# Substitutions in a nanobody against a DciA family protein

The target was a DciA family protein from Streptomycetaceae, possibly a single domain of it.

Target sequence: MSLRTPEWFAPLDRWWLPAVGQDLARNVTPLGLDGQDRLHLTCSTRVWQIQTRLLEQPLTTRVNRCTPQTVAGIVAHVAGQR

Starting nanobody, numbered sequentially along the chain: QVQLVQSGGGLVQAGGSLRLSCAASVRISEFSNNGWYRQAPGKQRELVADILEDDGMFYADSGKGRFTISRDNAKNTVYLQMNRLKPEDTAVYYCHAYINGHGNLWAWGQGTQVTVSS

The predicted pose of the binder on its target:
């Protein structure tokens, strides 16, 4: 899997935080875009991964209000074993 | 503001190893995650590895099995150990950090060149 970051991606405080709010942003961080322009996210816990997957469409919509490029969807990961 | 200062890198032969370091101006235990990205000429910046506050780790496929992200809270430093380097790993490597609760800041290191010769 190869994840890339366009120029607009790096300032997360300008698009990610407004799109998802502090509570989610504290636990879910974007990593980059895949070849299908889906936004890959890393979640601090499995509970946050499940919540993020349940909210896929509203999160995608909120992100797209805040980004200059249309994100096609999200892919939520939990980081490796503790 | 959070500052990340990188060290390590340089020229190495294929098959060799390098360890990149990223020292932070705040305690790294305050970061929600730290990561390494890289950018080869003419390409977009891409994720290499990411480490969460609880030491959960994510690796891009390009370096999986060869690269290890880690951190040392006592030295306030995040590392990328790169083994079995290939010419395709040639790029500028950037560390990054995300701090929620300090104004939700991303910080990027200055970049370090890694050049792998055949």
């Amino acid at each position: 899997m190869s994840l890339r970051t366009p120029e607009w991606f790096a300032p997360l405080d300008r698009w990610w935080l407004p799109a998802v709010g502090q509570d989610l942003a504290r636990n879910v961080t974007p990593l980059g875009l895949d070849g299908q322009d889906r936004l890959h996210l890393t979640c601090s816990t499995r509970v946050w991964q499940i919540q993020t997957r349940l909210l896929e469409q509203p999160l995608t919509t909120r992100v797209n209000r805040c980004t200059p490029q249309t994100v096609a969807g999200i892919v939520a990961h939990v980081a490796g074993q503790r | 503001q959070v500052q990340l200062v990188q060290s390590g890198g340089g020229l190495v032969q294929a098959g060799g190893s390098l360890r990149l370091s990223c020292a932070a101006s705040v305690r790294i235990s305050e970061f929600s995650n730290n990561g390494w990205y890289r950018q080869a000429p003419g390409k977009q910046r891409e994720l290499v590895a990411d480490i969460l506050e609880d030491d959960g780790m994510f690796y891009a496929d390009s370096g999986k099995g060869r690269f290890t992200i880690s951190r040392d809270n006592a030295k306030n430093t995040v590392y990328l150990q790169m083994n079995r380097l290939k010419p395709e790993d040639t790029a500028v490597y950037y560390c990054h950090a995300y701090i929620n609760g300090h104004g939700n800041l991303w910080a990027w290191g200055q970049g370090t060149q890694v050049t792998v010769s055949s």

All structures and outcomes were computed rather than measured, with each effect inferred by comparing predicted interfaces.

## Round 1: F58Y

The starting design was the first template. Its CDR2 residue Phe58 lay against the target's Met1, Leu3, Leu31 and His77. With tyrosine there, the design came out far behind in the prediction and had no reliable binding pose. The added hydroxyl may have been awkward among these largely nonpolar neighbors, at least with the rest of the binder unchanged.

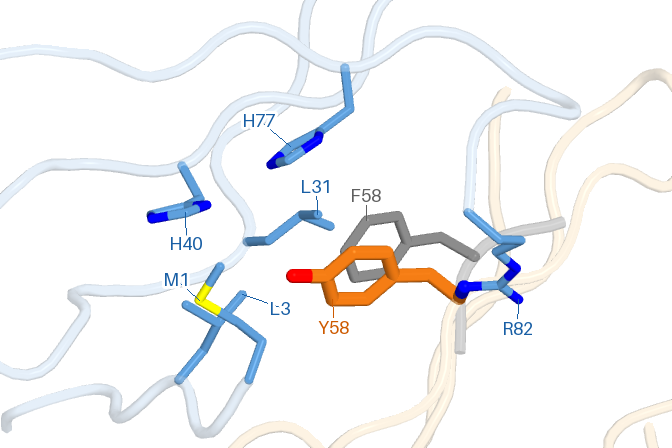
F58Y near the target's Met1, Leu3, Leu31 and His77, with the old side chain gray, the new one orange and target residues blue. These views use one predicted model apiece and draw its polar contacts as dashes; the text follows the consensus of the predictions, so the two can differ.

## Round 2: M57A + F58Y + W106F

F58Y was joined by substitutions at Met57, whose backbone hydrogen-bonded to that of the target's Gly80, and Trp106, which rested on the target's Leu12. Predicted binding was essentially unchanged, and the template stayed.

Ala57 lost the backbone bond, Tyr58 kept Met1 and Leu3, and Phe106 spread across the target's Pro11, Leu12 and Asp13. Tyrosine could therefore be accommodated at 58, so its effect apparently depended on context.

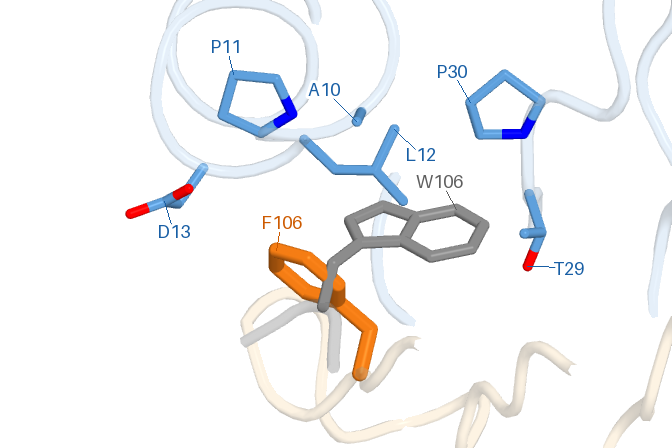
W106F beside the target's Pro11, Leu12 and Asp13.

## Round 3: Y98F + N104F + W106F

In CDR3, Tyr98 grazed the target's Ala25 and Thr29, Asn104 met Leu17, and Trp106 met Leu12. Three phenylalanines left the design level with the template in the prediction, and none was kept.

Phe98 packed against the target's Ala25 and Arg26, Phe104 against Leu17, Gln22, Ala25 and Arg26, and Phe106 against Leu12 and Asp13. These helical residues evidently accepted aromatic rings, but broader contact brought no net gain.

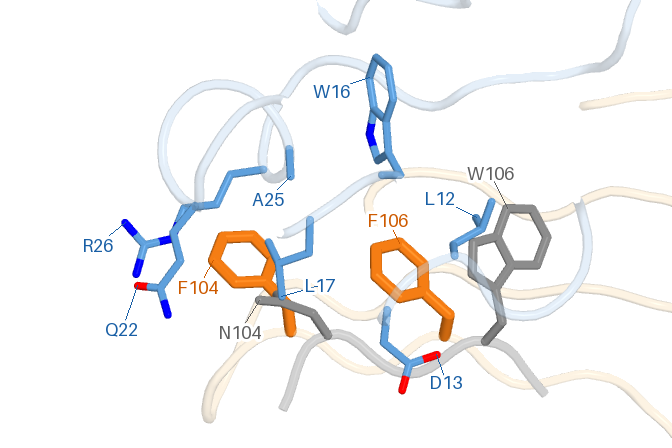
W106F and N104F along the target's Leu12, Leu17, Gln22 and Arg26.

## Round 4: D54R + D55F + Y98R

The binder's Asp54 brushed the target's Ser44, Asp55 had no lasting contact, and Tyr98 skimmed Ala25 and Thr29. The variant was a much poorer predicted binder and could not be placed with confidence.

So few original contacts offered little explanation. The large shift toward positive charge may have been unwelcome near target arginines such as Arg26.

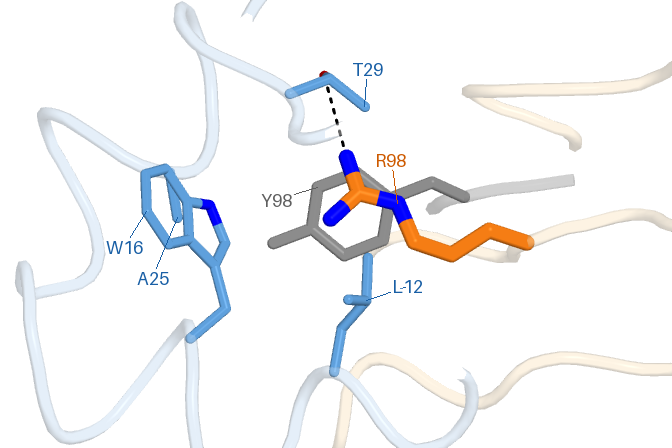
Y98R near the target's Leu12, Trp16, Ala25 and Thr29.

## Round 5: G56R + N100S + W106F

Gly56 sat at the fringe of the target's Ala79 and Gly80. Asn100 hydrogen-bonded to the target's Gln22 backbone and leaned on Arg26, while Trp106 touched Leu12. The modelled interface neither improved nor deteriorated appreciably, so the template stood.

Arg56 reached the target's Ser44 backbone with a hydrogen bond and covered Ala79 and Gly80, and Phe106 again spanned Pro11 to Asp13. Ser100 lost its predecessor's bond, while Tyr98 gained one to the target's Ala25 backbone. Gains and losses may have cancelled.

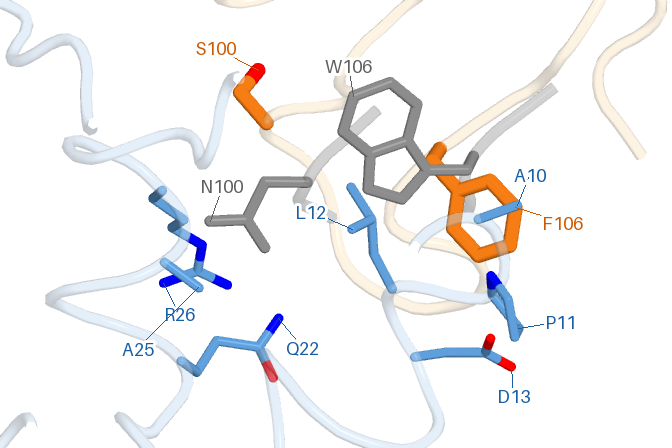
W106F and N100S with the target's Leu12, Asp13, Gln22 and Arg26.

## Round 6: N33T + N104L + W106F

Asn33 in CDR1 both hydrogen-bonded to and packed against the target's Thr29, while Asn104 and Trp106 contacted Leu17 and Leu12. Replacing all three was computed to be strongly unfavorable, leaving no trustworthy pose.

W106F had been tolerated three times, so suspicion fell on the other two. Threonine is shorter than asparagine and might not have reached Thr29 in the same way.

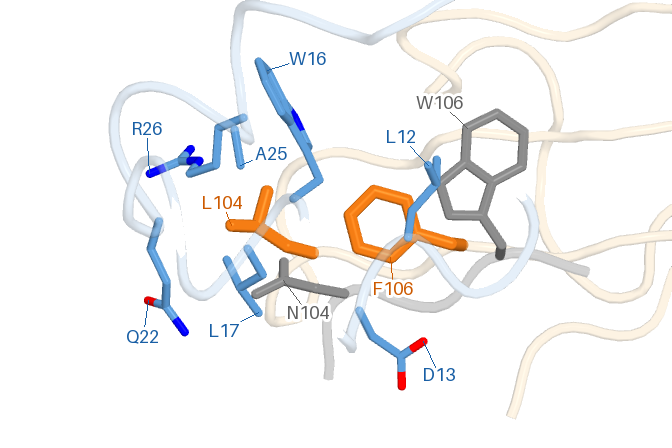
W106F and N104L near the target's Leu12, Trp16, Leu17 and Gln22.

## Round 7: N33T + N104F + W106F

The same binder positions, facing the target's Thr29, Leu17 and Leu12, were changed with phenylalanine now at 104. This set was predicted to impair binding severely, and its placement was uncertain.

Both phenylalanines had been accepted in round 3, alongside Y98F. That made N33T the likeliest cause, though it was never tested alone.

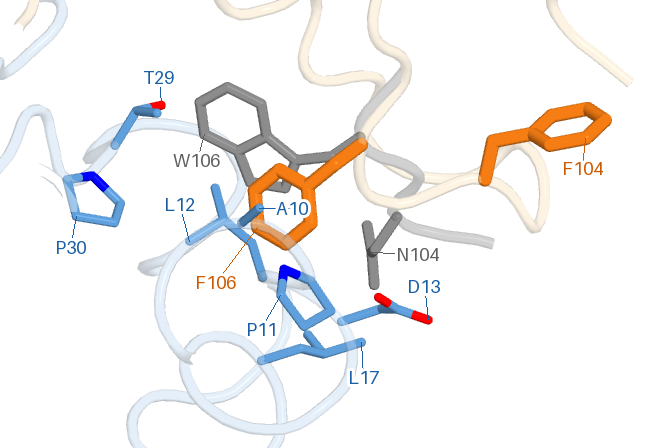
W106F and N104F overlaid on the template's pose, near the target's Leu12, Asp13 and Leu17.

## Round 8: D50E + G56N + N104D

Asp50 lay on the target's Leu31, Gly56 just reached Ala79 and Gly80, and Asn104 touched Leu17. The modelled interface deteriorated sharply, and no dependable pose emerged.

Two of the substitutions put carboxylates where the binder had met leucines. Shielding a charge from water without a partner is costly, which could explain the result, but the individual effects were inseparable.

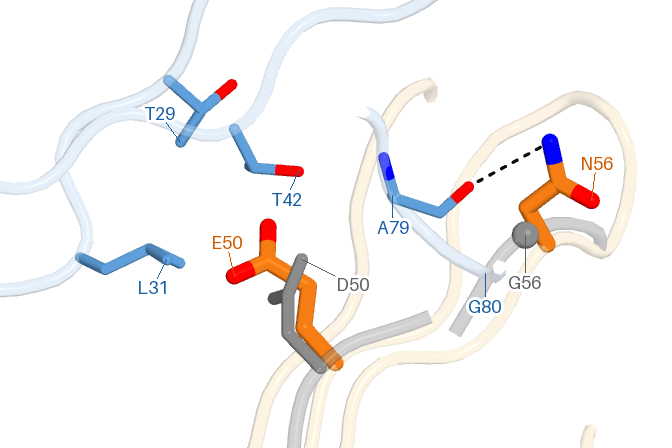
G56N and D50E near the target's Leu31, Thr42, Ala79 and Gly80.

## Round 9: N33S + N100Q + G103I

Asn33 bonded to the target's Thr29 and Asn100 to the Gln22 backbone, whereas Gly103 had no regular partner. The variant fell far behind in the prediction, without a credible binding arrangement.

Changing the reach of two hydrogen-bonding side chains may have broken both links. A branched isoleucine could also have restricted a loop shape that glycine allowed.

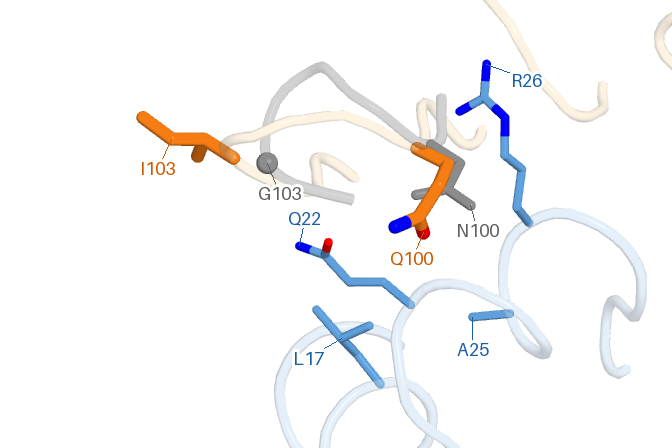
N100Q and G103I near the target's Leu17, Gln22, Ala25 and Arg26.

## Round 10: D50N

Asp50, in CDR2, rested against the target's Leu31. Exchanging it for asparagine gave a better predicted binder, which became the template.

Asn50 touched the same leucine, so no new partner accounted for the gain. Asparagine has nearly the shape of aspartate without the charge, and probably cost less to bury against a hydrophobic side chain.

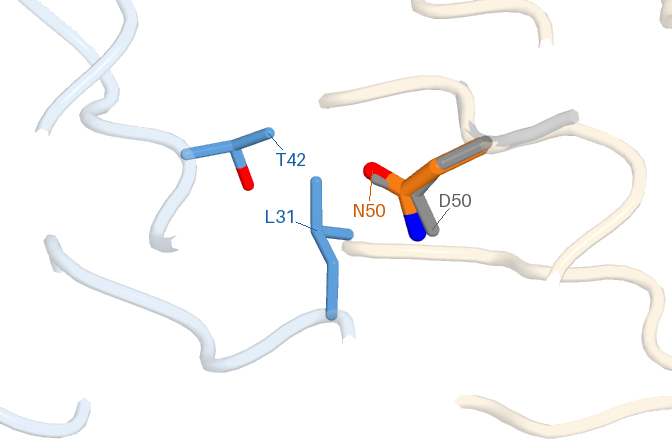
D50N beside the target's Leu31 and Thr42.

## Round 11: L52T + G56K + Y98I

In the new template, Leu52 packed against the target's Thr42 and Ala79, Gly56 bordered Ala79 and Gly80, and Tyr98 grazed Arg26. The combination was computed to be unfavorable and was dropped.

Thr52 retained only a faint touch on Ala79, and Ile98 made only marginal contacts. Lys56 lay on Ala79 but lacked the Ser44 bond that arginine had made. Lost hydrophobic coverage at 52 was a plausible contributor.

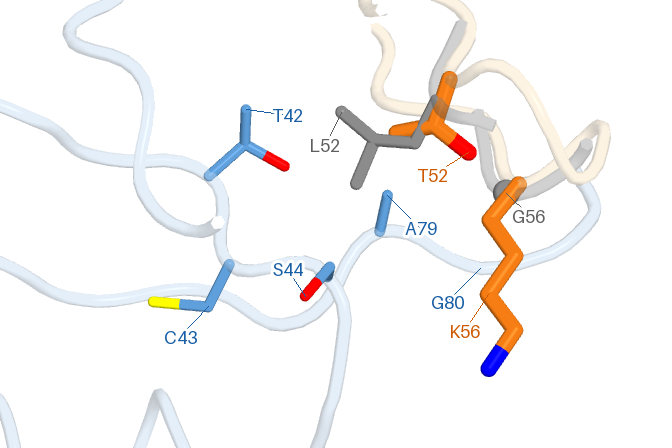
L52T and G56K near the target's Thr42, Ser44 and Ala79.

## Round 12: G56R + Y98L + N104P

All three original residues were peripheral: Gly56 by the target's Ala79 and Gly80, Tyr98 by Arg26, and Asn104 now by Asp13. The variant came out ahead in the prediction and took over as the template.

Arg56 again bonded to the target's Ser44 backbone and packed against Ala79. Pro104 settled on Gln22 and Arg26, while Leu98 stayed marginal. The binder's Gly101 also gained a backbone hydrogen bond to Arg26, and Trp106 reached Leu17. Proline may have steadied CDR3 against the helix, though the credit belonged to the set.

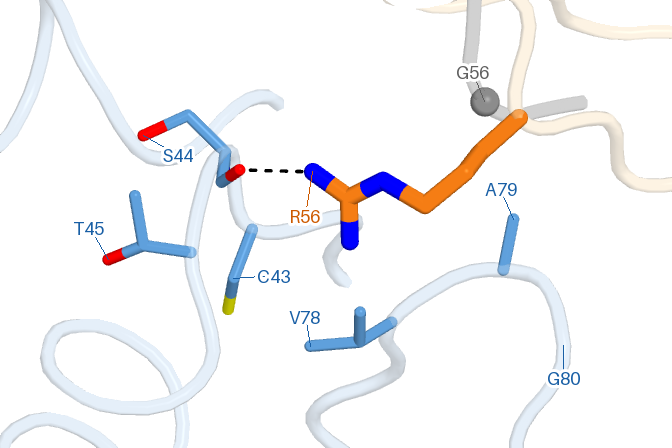
G56R with the target's Ser44, Ala79 and Gly80.

## Round 13: N50D + G101A + W106K

Asn50 contacted the target's Leu31, Gly101 bonded to Arg26, and Trp106 now nestled among Leu12, Asp13, Trp16, Leu17 and Ala25. These substitutions were predicted to impair binding greatly, and the pose became unreliable.

Restoring the charge at 50 reversed round 10, and lysine was probably a poor replacement for a broad ring in mostly hydrophobic surroundings. Alanine might also have strained the loop.

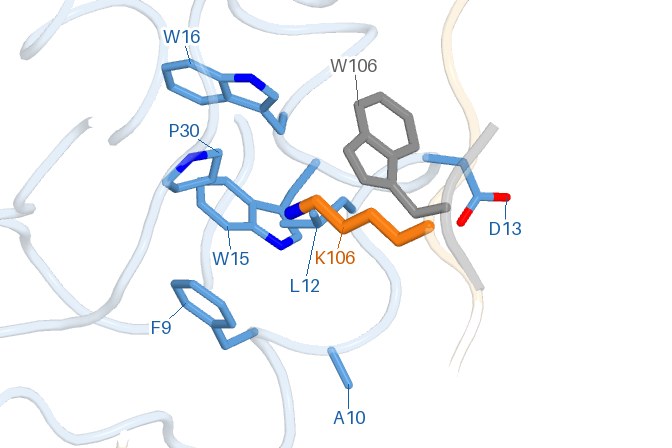
W106K overlaid on the template's pose, near the target's Leu12, Asp13 and Trp16.

## Round 14: N33G + R56M + W106L

Asn33 lay against the target's Thr29, Arg56 bonded to the Ser44 backbone, and Trp106 covered the patch around Leu12 and Trp16. The result was a far poorer predicted binder with no convincing pose.

Glycine removed a side chain, methionine could not donate arginine's hydrogen bond, and leucine offered less surface than tryptophan. Any of these might have mattered.

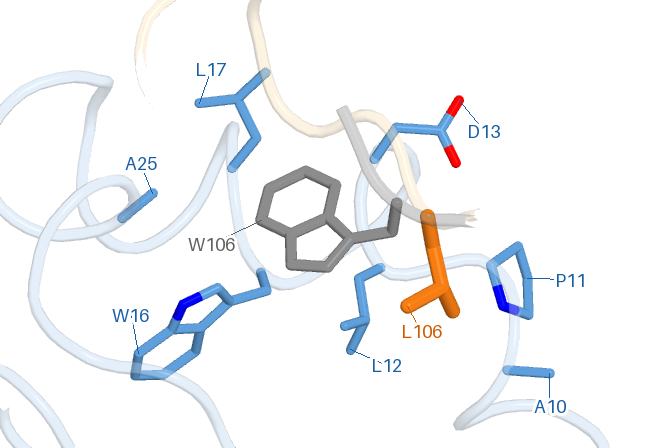
W106L overlaid on the template's pose, near the target's Leu12, Trp16, Leu17 and Ala25.

## Round 15: P104D

Pro104 sat against the target's Gln22 and Arg26. With aspartate in its place, the modelled interface deteriorated greatly, and proline was retained.

Asp104 made no persistent contact, not even a salt bridge to Arg26. The binder's Asn100 and Gly101 also lost their hydrogen bonds to that arginine, suggesting that proline had helped hold the surrounding loop in position.

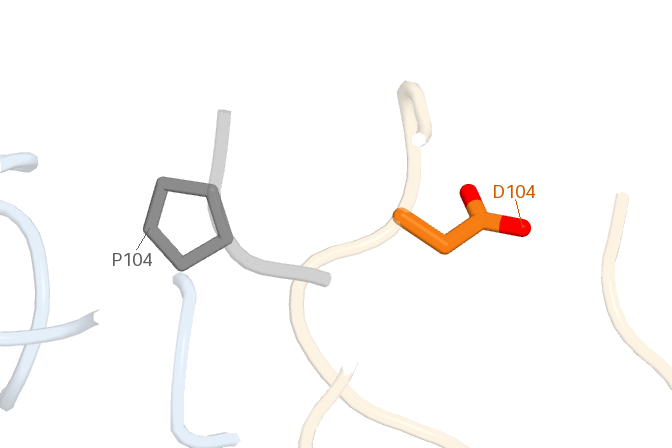
P104D with the template overlaid on the variant's pose and no target residue within drawing range.

## Round 16: S32F + L52I + L105H

Ser32 brushed the target's Arg26, Leu52 now only skimmed Thr42, Cys43 and Ser44, and Leu105 had no consistent partner. The three substitutions were predicted to improve binding and were carried into the template.

Ile52 packed against Thr42, and the binder's Pro104 added the target's Ala25, although Trp106 lost Leu17. Phe32 had no stable contact, and His105 only grazed the target's Asp13. Isoleucine's branching may have fitted the target strand better, but indirect effects of the other two remained possible.

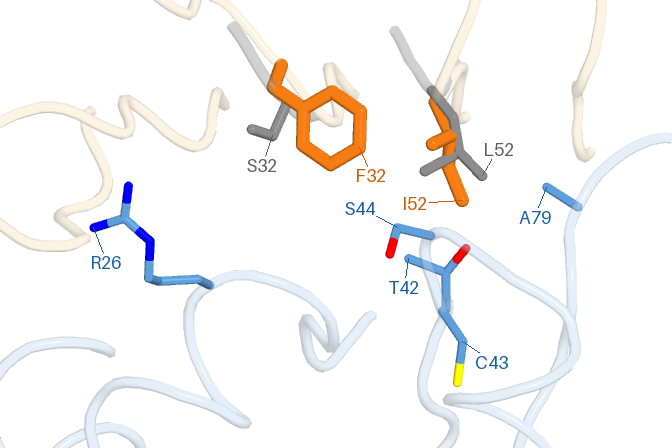
L52I and S32F near the target's Arg26, Thr42 and Ser44.

## Round 17: N33S + D55G + N100S

Asn33 hydrogen-bonded to the target's Thr29 and Asn100 to the Arg26 backbone, while Asp55 lightly touched Gly80 and Arg82. The design came out far behind the template in the prediction.

Both serines lost the hydrogen bonds, Gly55 made no lasting contact, and the binder's Ile52 left Thr42. Since N100S had been tolerated in round 5, the loss at 33 was the stronger suspect.

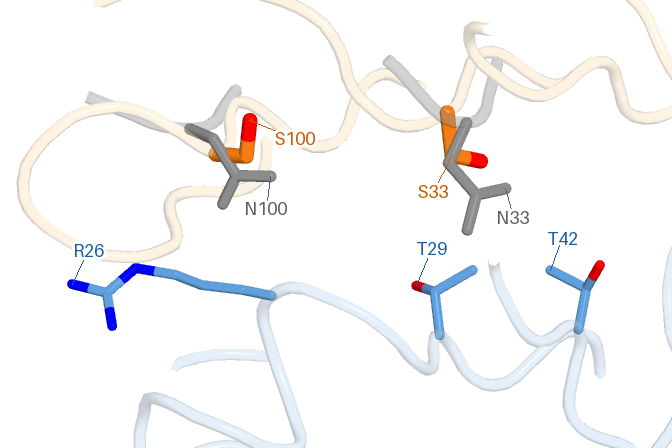
N33S and N100S near the target's Arg26 and Thr29.

## The final design

The best design was the round 16 template, carrying S32F + D50N + L52I + G56R + Y98L + N104P + L105H. It was a far better predicted binder than the start, with a confidently modelled interface.

Final sequence: QVQLVQSGGGLVQAGGSLRLSCAASVRISEFFNNGWYRQAPGKQRELVANIIEDDRMFYADSGKGRFTISRDNAKNTVYLQMNRLKPEDTAVYYCHALINGHGPHWAWGQGTQVTVSS

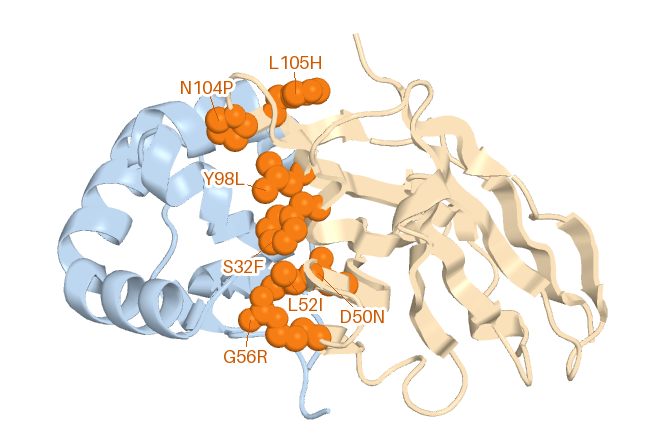
The final complex, with the target pale blue, the binder pale orange and the side chains that differ from the start as orange spheres.

## What the predictions favored against this target

The framework supplied much of the interface and was never varied. The binder's Arg45 and Leu47 paired backbones with the target's Thr5 and Leu3, while Tyr37 and Trp108 bonded to the Leu31 and Ala10 backbones.

In CDR1 and CDR2, the predictions favored asparagine at 33, facing the target's Thr29, and a neutral amide at 50, facing Leu31. Phenylalanine was the safer choice at 58, against Leu3. Isoleucine at 52 on Thr42 and a long hydrogen-bond donor, arginine, at 56 near Ser44 were supported only within combinations.

In CDR3, the predictions favored proline at 104 against the target's Gln22, Ala25 and Arg26, with Asn100 bonding alongside. Position 106 appeared to need an aromatic ring over the target's Leu12: tryptophan was retained, and phenylalanine was tolerated in the starting template.

The clearest things to avoid were aspartate at 50 or 104 and tyrosine introduced alone at 58. Every variant that replaced Asn33 or put a nonaromatic residue at 106 was also a much poorer predicted binder, though always with other substitutions present.